The target is a DUF5666 domain-containing protein from an unclassified Anaeromyxobacter, and the sequence here may be just one domain of it. The site consists mostly of β-strands and neighboring loops. The binder is a nanobody (VHH), numbered sequentially rather than by an antibody scheme.

Target sequence: MKRTRTLTLLATLLTAPAAAAHEQGGRAMGVVESVTAQQLVVKTADGHSVAFTVTPETRFFRGEKPARREDVQVGQRAVIRGTHVGERLRADTVKLGAEKAPR

Starting nanobody: QVQLVESGGGSVQAGGSLRLSCAASGSISSLVYMGWYRQAPGKQRELVAAIVLGVFISYADFVKGRFTISRDNAKNTVYLQMNSLKPEDTAVYYCKAKKNYLPLGETNEPYWGQGTQVTVSS

In silico complex, binder last:
Amino acid sequence: MKRTRTLTLLATLLTAPAAAAHEQGGRAMGVVESVTAQQLVVKTADGHSVAFTVTPETRFFRGEKPARREDVQVGQRAVIRGTHVGERLRADTVKLGAEKAPR
Amino acid sequence: QVQLVESGGGSVQAGGSLRLSCAASGSISSLVYMGWYRQAPGKQRELVAAIVLGVFISYADFVKGRFTISRDNAKNTVYLQMNSLKPEDTAVYYCKAKKNYLPLGETNEPYWGQGTQVTVSS
């Protein structure tokens, strides 16, 4: 067993077992900065980065049509409806622009 | 560079109300996260309420509808309206802010205020 001395900052702050906190959802708009199976980061118009947790329940759309997480590309505009749970933002829906306008 | 100043603490009897304020100054137009934490003697600091992008709000379970967080973007001020206060709410309350909200790989440390004492007597 090899000892990796990589400092593993965990912080998988997960699954607060209860949505017992009083949560309030809302919407954010931004440009996709990165996307993984667990996280979507968008940059707001003010230039600040905001991370959303992606879960198996996160729904993706392009326009009115269903899409997949794998359809998300860096640089796309997105509208995220999310819920603040504990110290994390969970992405509930991610609506991608119909198409990035050619320019 | 960002300075947070809390106010509104004090002493109140159980069942009473207080309104905490946290004013942010400096390079503050871009604070994404603002929130309230509290620490009672001998206990760890714990989240009370937070607001992200002015729209995403979370409360700790112990709040149970008694507190309301709000943000005035024009004044870069976050408030905590505390109603139906209990002796268990006695603590120093701290304001926290961040320019970005990144759970991993955060490059900036959060900003903290100096704290304001809330004392609730029976």

All structures and effects described here are computed predictions, and none has been confirmed by experiment. Each mutant is compared with the parent sequence, the best design up to that point.

## Mutant 1: S30K/L102E

Ser30 in CDR1 grazes target His48, while Leu102 in CDR3 rests against target Val41 and Ser49. With both replaced, predicted binding is weaker. Lys30 leans on target His48, but Glu102 hardly reaches target Val41 and Ala51. A carboxylate may suit the valine surface poorly, though neither mutation is tested alone.

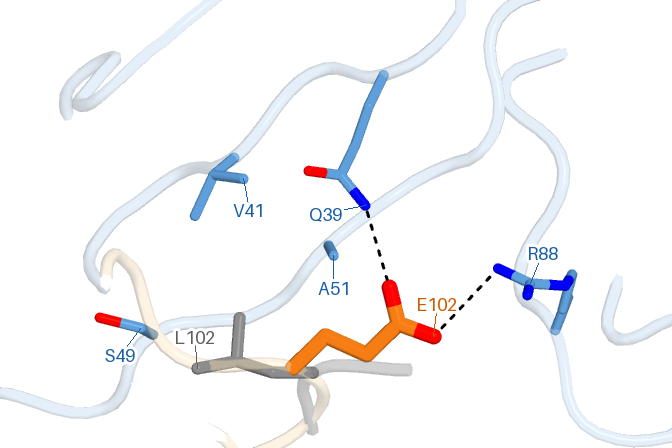
L102E near target Val41, Ser49 and Ala51, with the old side chain gray, the new one orange and target residues blue. Each close-up shows one of several predicted models, with close polar atoms joined by dashes; the text follows the consensus of the predictions, so the two can differ.

## Mutant 2: N100L/L102Y

In CDR3, Asn100 hydrogen-bonds to the backbone of target Ser49, and Leu102 contacts target Val41 and Ser49. This pair ranks lower. The binder shifts, bringing Leu100 against target Leu89 and leaving Tyr102 without a lasting partner. Losing both side-chain contacts with that strand may explain the movement.

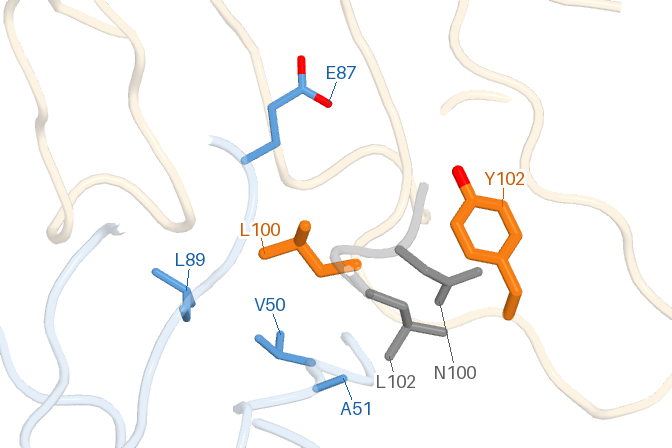
N100L/L102Y near target Val50, Ala51, Glu87 and Leu89, with the old binder overlaid on the new pose.

## Mutant 3: L53M

Leu53 in CDR2 touches target Val50. Methionine here is computed to be favorable, and L53M enters the parent sequence. Met53 keeps that contact and adds target Ala28 and Phe52, suggesting that a longer nonpolar side chain covers this hydrophobic patch more fully.

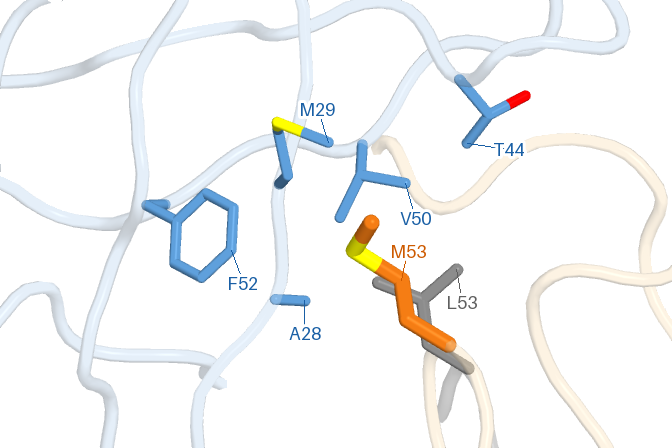
L53M with target Ala28, Val50 and Phe52.

## Mutant 4: N100D/Y101V

Asn100 bonds to the backbone of target Ser49. Its CDR3 neighbor Tyr101 pairs backbones with target Ser49 and Ala51, lies against target Val50 and Leu89, and hydrogen-bonds to target His84 and the Glu87 backbone. The mutant scores below the parent sequence. Asp100 adds a hydrogen bond to target His48, but Val101 keeps only the backbone pairing and the Val50 contact. The tyrosine's lost reach is a plausible cause.

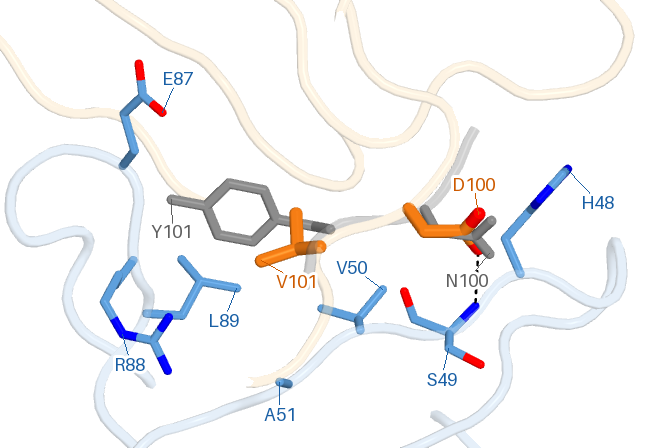
N100D/Y101V among target His48, Ser49, Val50, Glu87 and Leu89.

## Mutant 5: Y101V

Tyr101, which spans from target Val50 to His84, Glu87 and Leu89, now changes alone. Predicted binding is much weaker. Val101 holds the strand but no longer bridges the site, and binder Ser58 loses its bond to target Gly86. New salt bridges from binder Lys96 and Lys98 to target Glu87 apparently do not compensate. By comparison, N100D seems to have cushioned the previous mutant.

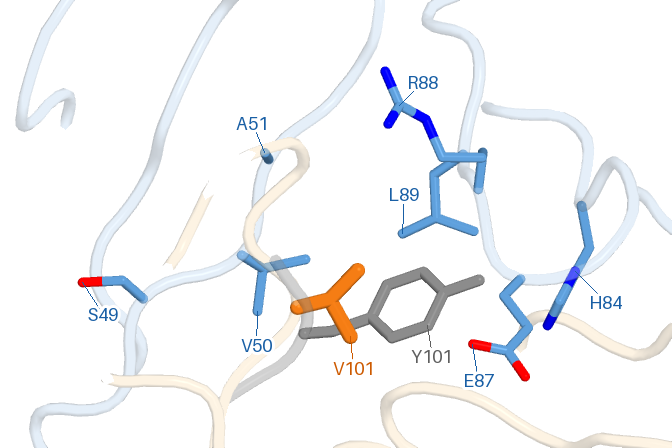
Y101V with target Val50, His84, Glu87 and Leu89.

## Mutant 6: V32I/K99R

Val32 in CDR1 sits against target His48 and Val50, and Lys99 in CDR3 meets the same histidine. The combination ranks far lower. Ile32 retains both partners, Arg99 bonds to target His48 through its backbone, and binder Phe56 loses its hydrogen bond to target His84. These modest changes do not explain so large a drop.

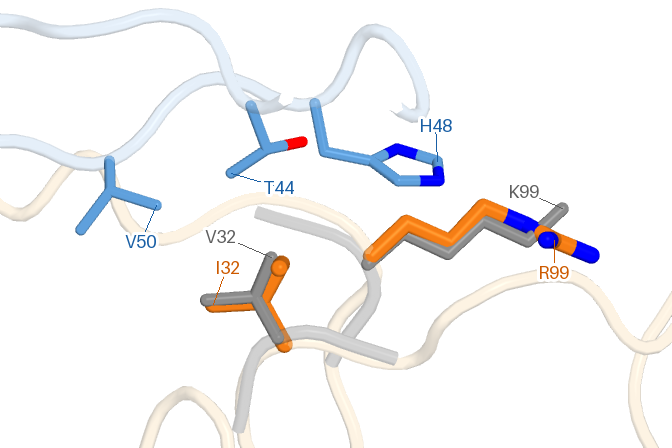
V32I/K99R beside target Thr44, His48 and Val50.

## Mutant 7: V52Y/Y59W

In CDR2, Val52 touches target Leu89, while Tyr59 lies on target His22 and pairs backbones with it. Enlarging both is computed to be highly unfavorable. The binder can no longer be placed reliably, so its new contacts are unknown. Crowding is possible, but neither mutation can be singled out.

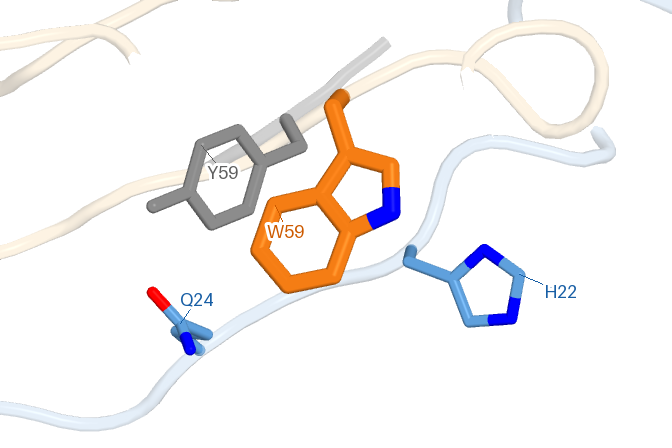
Y59W near target His22 and Gln24.

## Mutant 8: Y33D/L104F

Tyr33 in CDR1 brushes target His84 and Glu87, and Leu104 in CDR3 skims target Gln39 and Arg88. The result scores far below the parent sequence. Asp33 has no consistent contact, and Phe104 only grazes target Gln39. Repulsion between Asp33 and target Glu87 could contribute, though the contacts explain little.

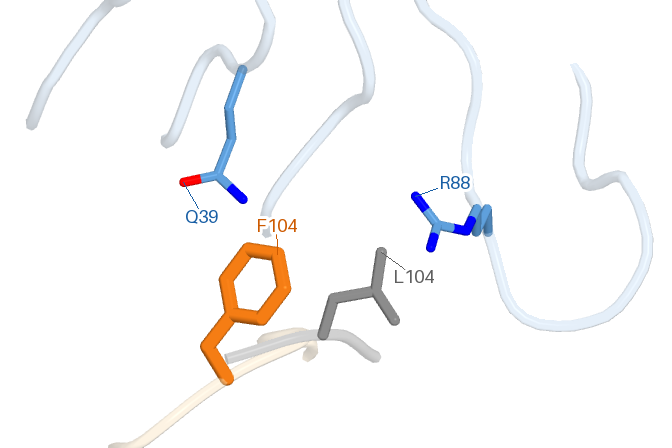
L104F beside target Gln39 and Arg88.

## Mutant 9: V52S

Val52 makes a nonpolar contact with target Leu89. Serine leaves predicted binding much weaker. Ser52 still touches that leucine and hydrogen-bonds to target His84, but binder Tyr101 loses its backbone bond to target Ser49. The new polar bond probably cannot repay burying a hydroxyl and disturbing the strand pairing.

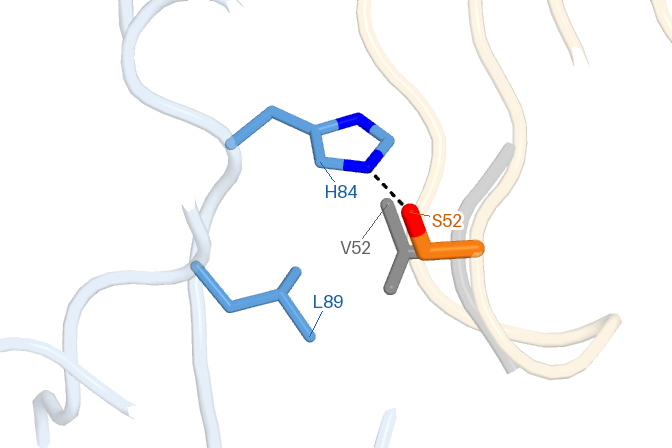
V52S with target His84 and Leu89, the old binder overlaid on the new pose.

## Mutant 10: S29R

Ser29 in CDR1 makes glancing contact with target Asp46. The rank is essentially unchanged, and the mutation is not kept. Arg29 remains just as peripheral and forms no salt bridge, which may be why the opposite charge brings no gain.

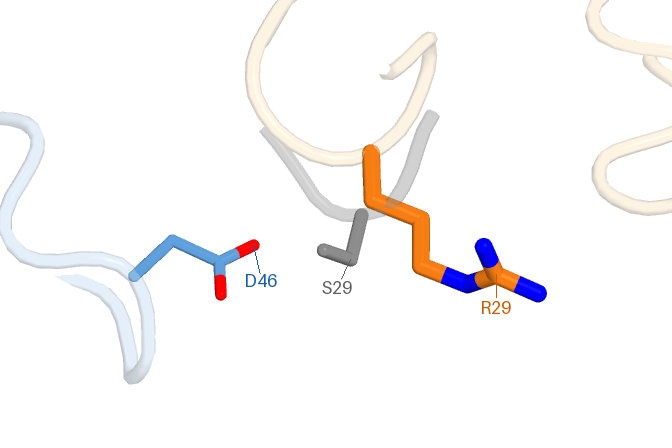
S29R near target Asp46.

## Mutant 11: S58G/Y101V

Ser58 in CDR2 touches target His84 and bonds to the Gly86 backbone, while Tyr101 reaches the same region from the target's Val50 strand. Together the mutations score above the parent sequence, and both are carried forward. Gly58 only brushes target His22 and His84, and Val101 keeps the strand pairing. Target Glu87 gains contacts with binder Tyr33 and Tyr37 and a salt bridge to binder Lys96.

Since Y101V alone ranks far lower, S58G makes the difference in this background. Perhaps removing the serine side chain lets the target loop settle once the tyrosine is gone. S58G alone is untested.

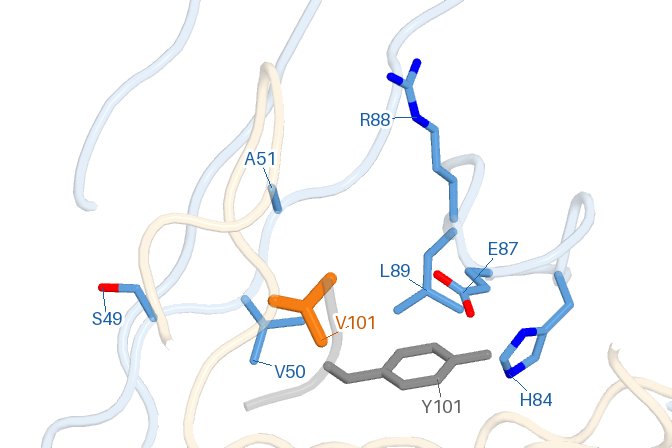
Y101V, from the double mutant, with target Val50, His84, Glu87 and Leu89.

## Mutant 12: S30T

Ser30 now hydrogen-bonds to target Asp46 and, through its backbone, to target His48. Threonine scores about the same and is not adopted. Thr30 touches both residues without those bonds, suggesting that they matter little.

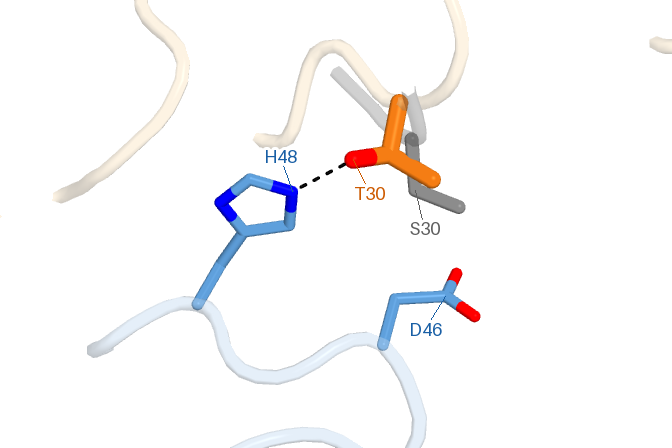
S30T beside target Asp46 and His48.

## Mutant 13: F56R/Y59R

Phe56 in CDR2 nestles among target Gly26, Arg27, Ala28, Phe52, Gly82 and Leu89, and Tyr59 hydrogen-bonds to target His22. With two arginines, predicted binding is far weaker. No dependable binding arrangement emerges. Charge in the largely nonpolar seat of Phe56 is a likely problem, although Y59R may contribute.

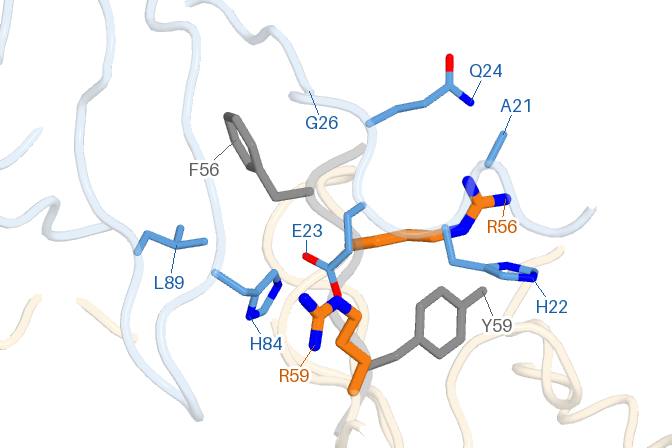
F56R/Y59R overlaid on the earlier design's pose, near target His22, Gly26, His84 and Leu89.

## Mutant 14: S30T/M53W

Ser30 bonds to target Asp46 and His48, and Met53 now contacts target Ala28, Thr44 and Val50. This mutant ranks higher and becomes the parent sequence. Thr30 makes only light contact, whereas Trp53 keeps the methionine's partners and adds target Met29, Gly30, Val42 and Phe52. Because S30T alone is neutral, the gain probably comes from the broad indole ring covering more of the sheet.

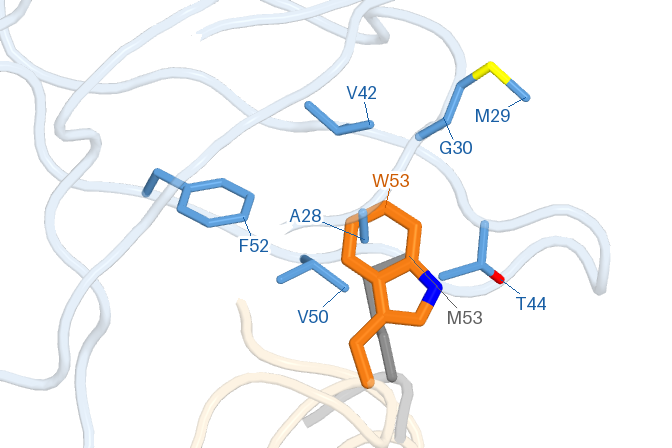
M53W with target Ala28, Met29, Gly30, Val42, Thr44, Val50 and Phe52.

## Mutant 15: Y33R/F56M

Tyr33 rests on target Glu87, and Phe56 sits among target Ala28, Phe52, Gly82 and Leu89. Replacing both rings is computed to be very unfavorable. The binder's placement becomes uncertain. Flexible methionine may be a poor substitute for a flat ring, but its effect cannot be separated from that of Y33R.

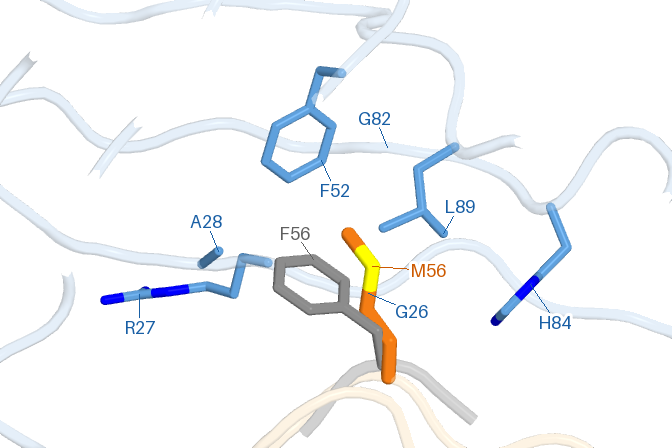
F56M with target Ala28, Phe52, Gly82 and Leu89.

## Mutant 16: F56D/P103G

Phe56 occupies the same seat, while Pro103 in CDR3 lies against target Gln39, Val41 and Ala51. The pair ranks far lower. Again the modelled complex is too uncertain to assign contacts. Aspartate puts charge in place of a nonpolar ring and glycine may loosen CDR3, so either could be responsible.

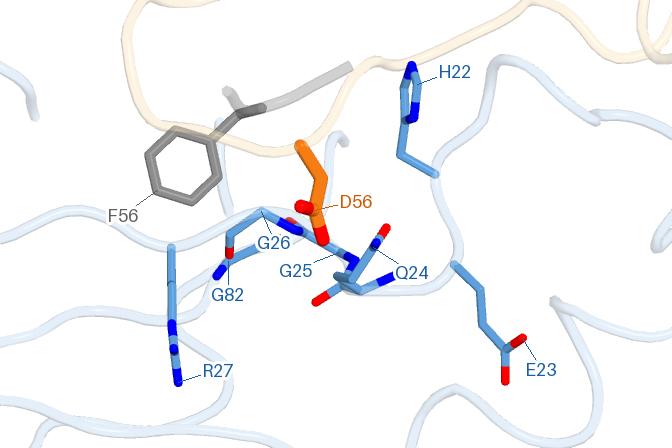
F56D overlaid on the earlier design's pose, near target Gln24, Gly26, Arg27 and Gly82.

## The final design and what the target favors

Mutant 14 is the best overall, carrying S30T/M53W/S58G/Y101V relative to the start. It ranks far higher than the starting nanobody, and its interface is predicted with confidence.

Final sequence: QVQLVESGGGSVQAGGSLRLSCAASGSISTLVYMGWYRQAPGKQRELVAAIVWGVFIGYADFVKGRFTISRDNAKNTVYLQMNSLKPEDTAVYYCKAKKNVLPLGETNEPYWGQGTQVTVSS

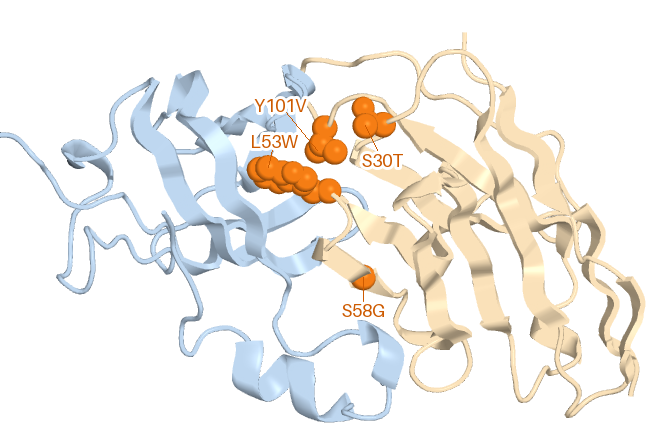
The whole final complex, with the target pale blue, the binder pale orange and side chains that differ from the start as orange spheres.

The predictions favor a hydrophobic CDR2 against the target's sheet. That means a large aromatic at binder position 53 over target Ala28, Val50 and Phe52, with binder Phe56 alongside and a compact, nonpolar Val52 against target Leu89. In CDR3 they favor backbone pairing from position 101 to target Ser49 and Ala51, where valine comes out ahead only together with Gly58. Binder Tyr33, Tyr37 and Lys96 then surround target Glu87, while binder Val32 covers target His48 and Val50.

The mutations tried alone at binder positions 29 and 30 make little difference. The predictions disfavor serine at 52 and, with the caution that these come from double mutants, replacing Phe56 or Leu102, putting charge at 33, and adding bulk through V32I/K99R or V52Y/Y59W.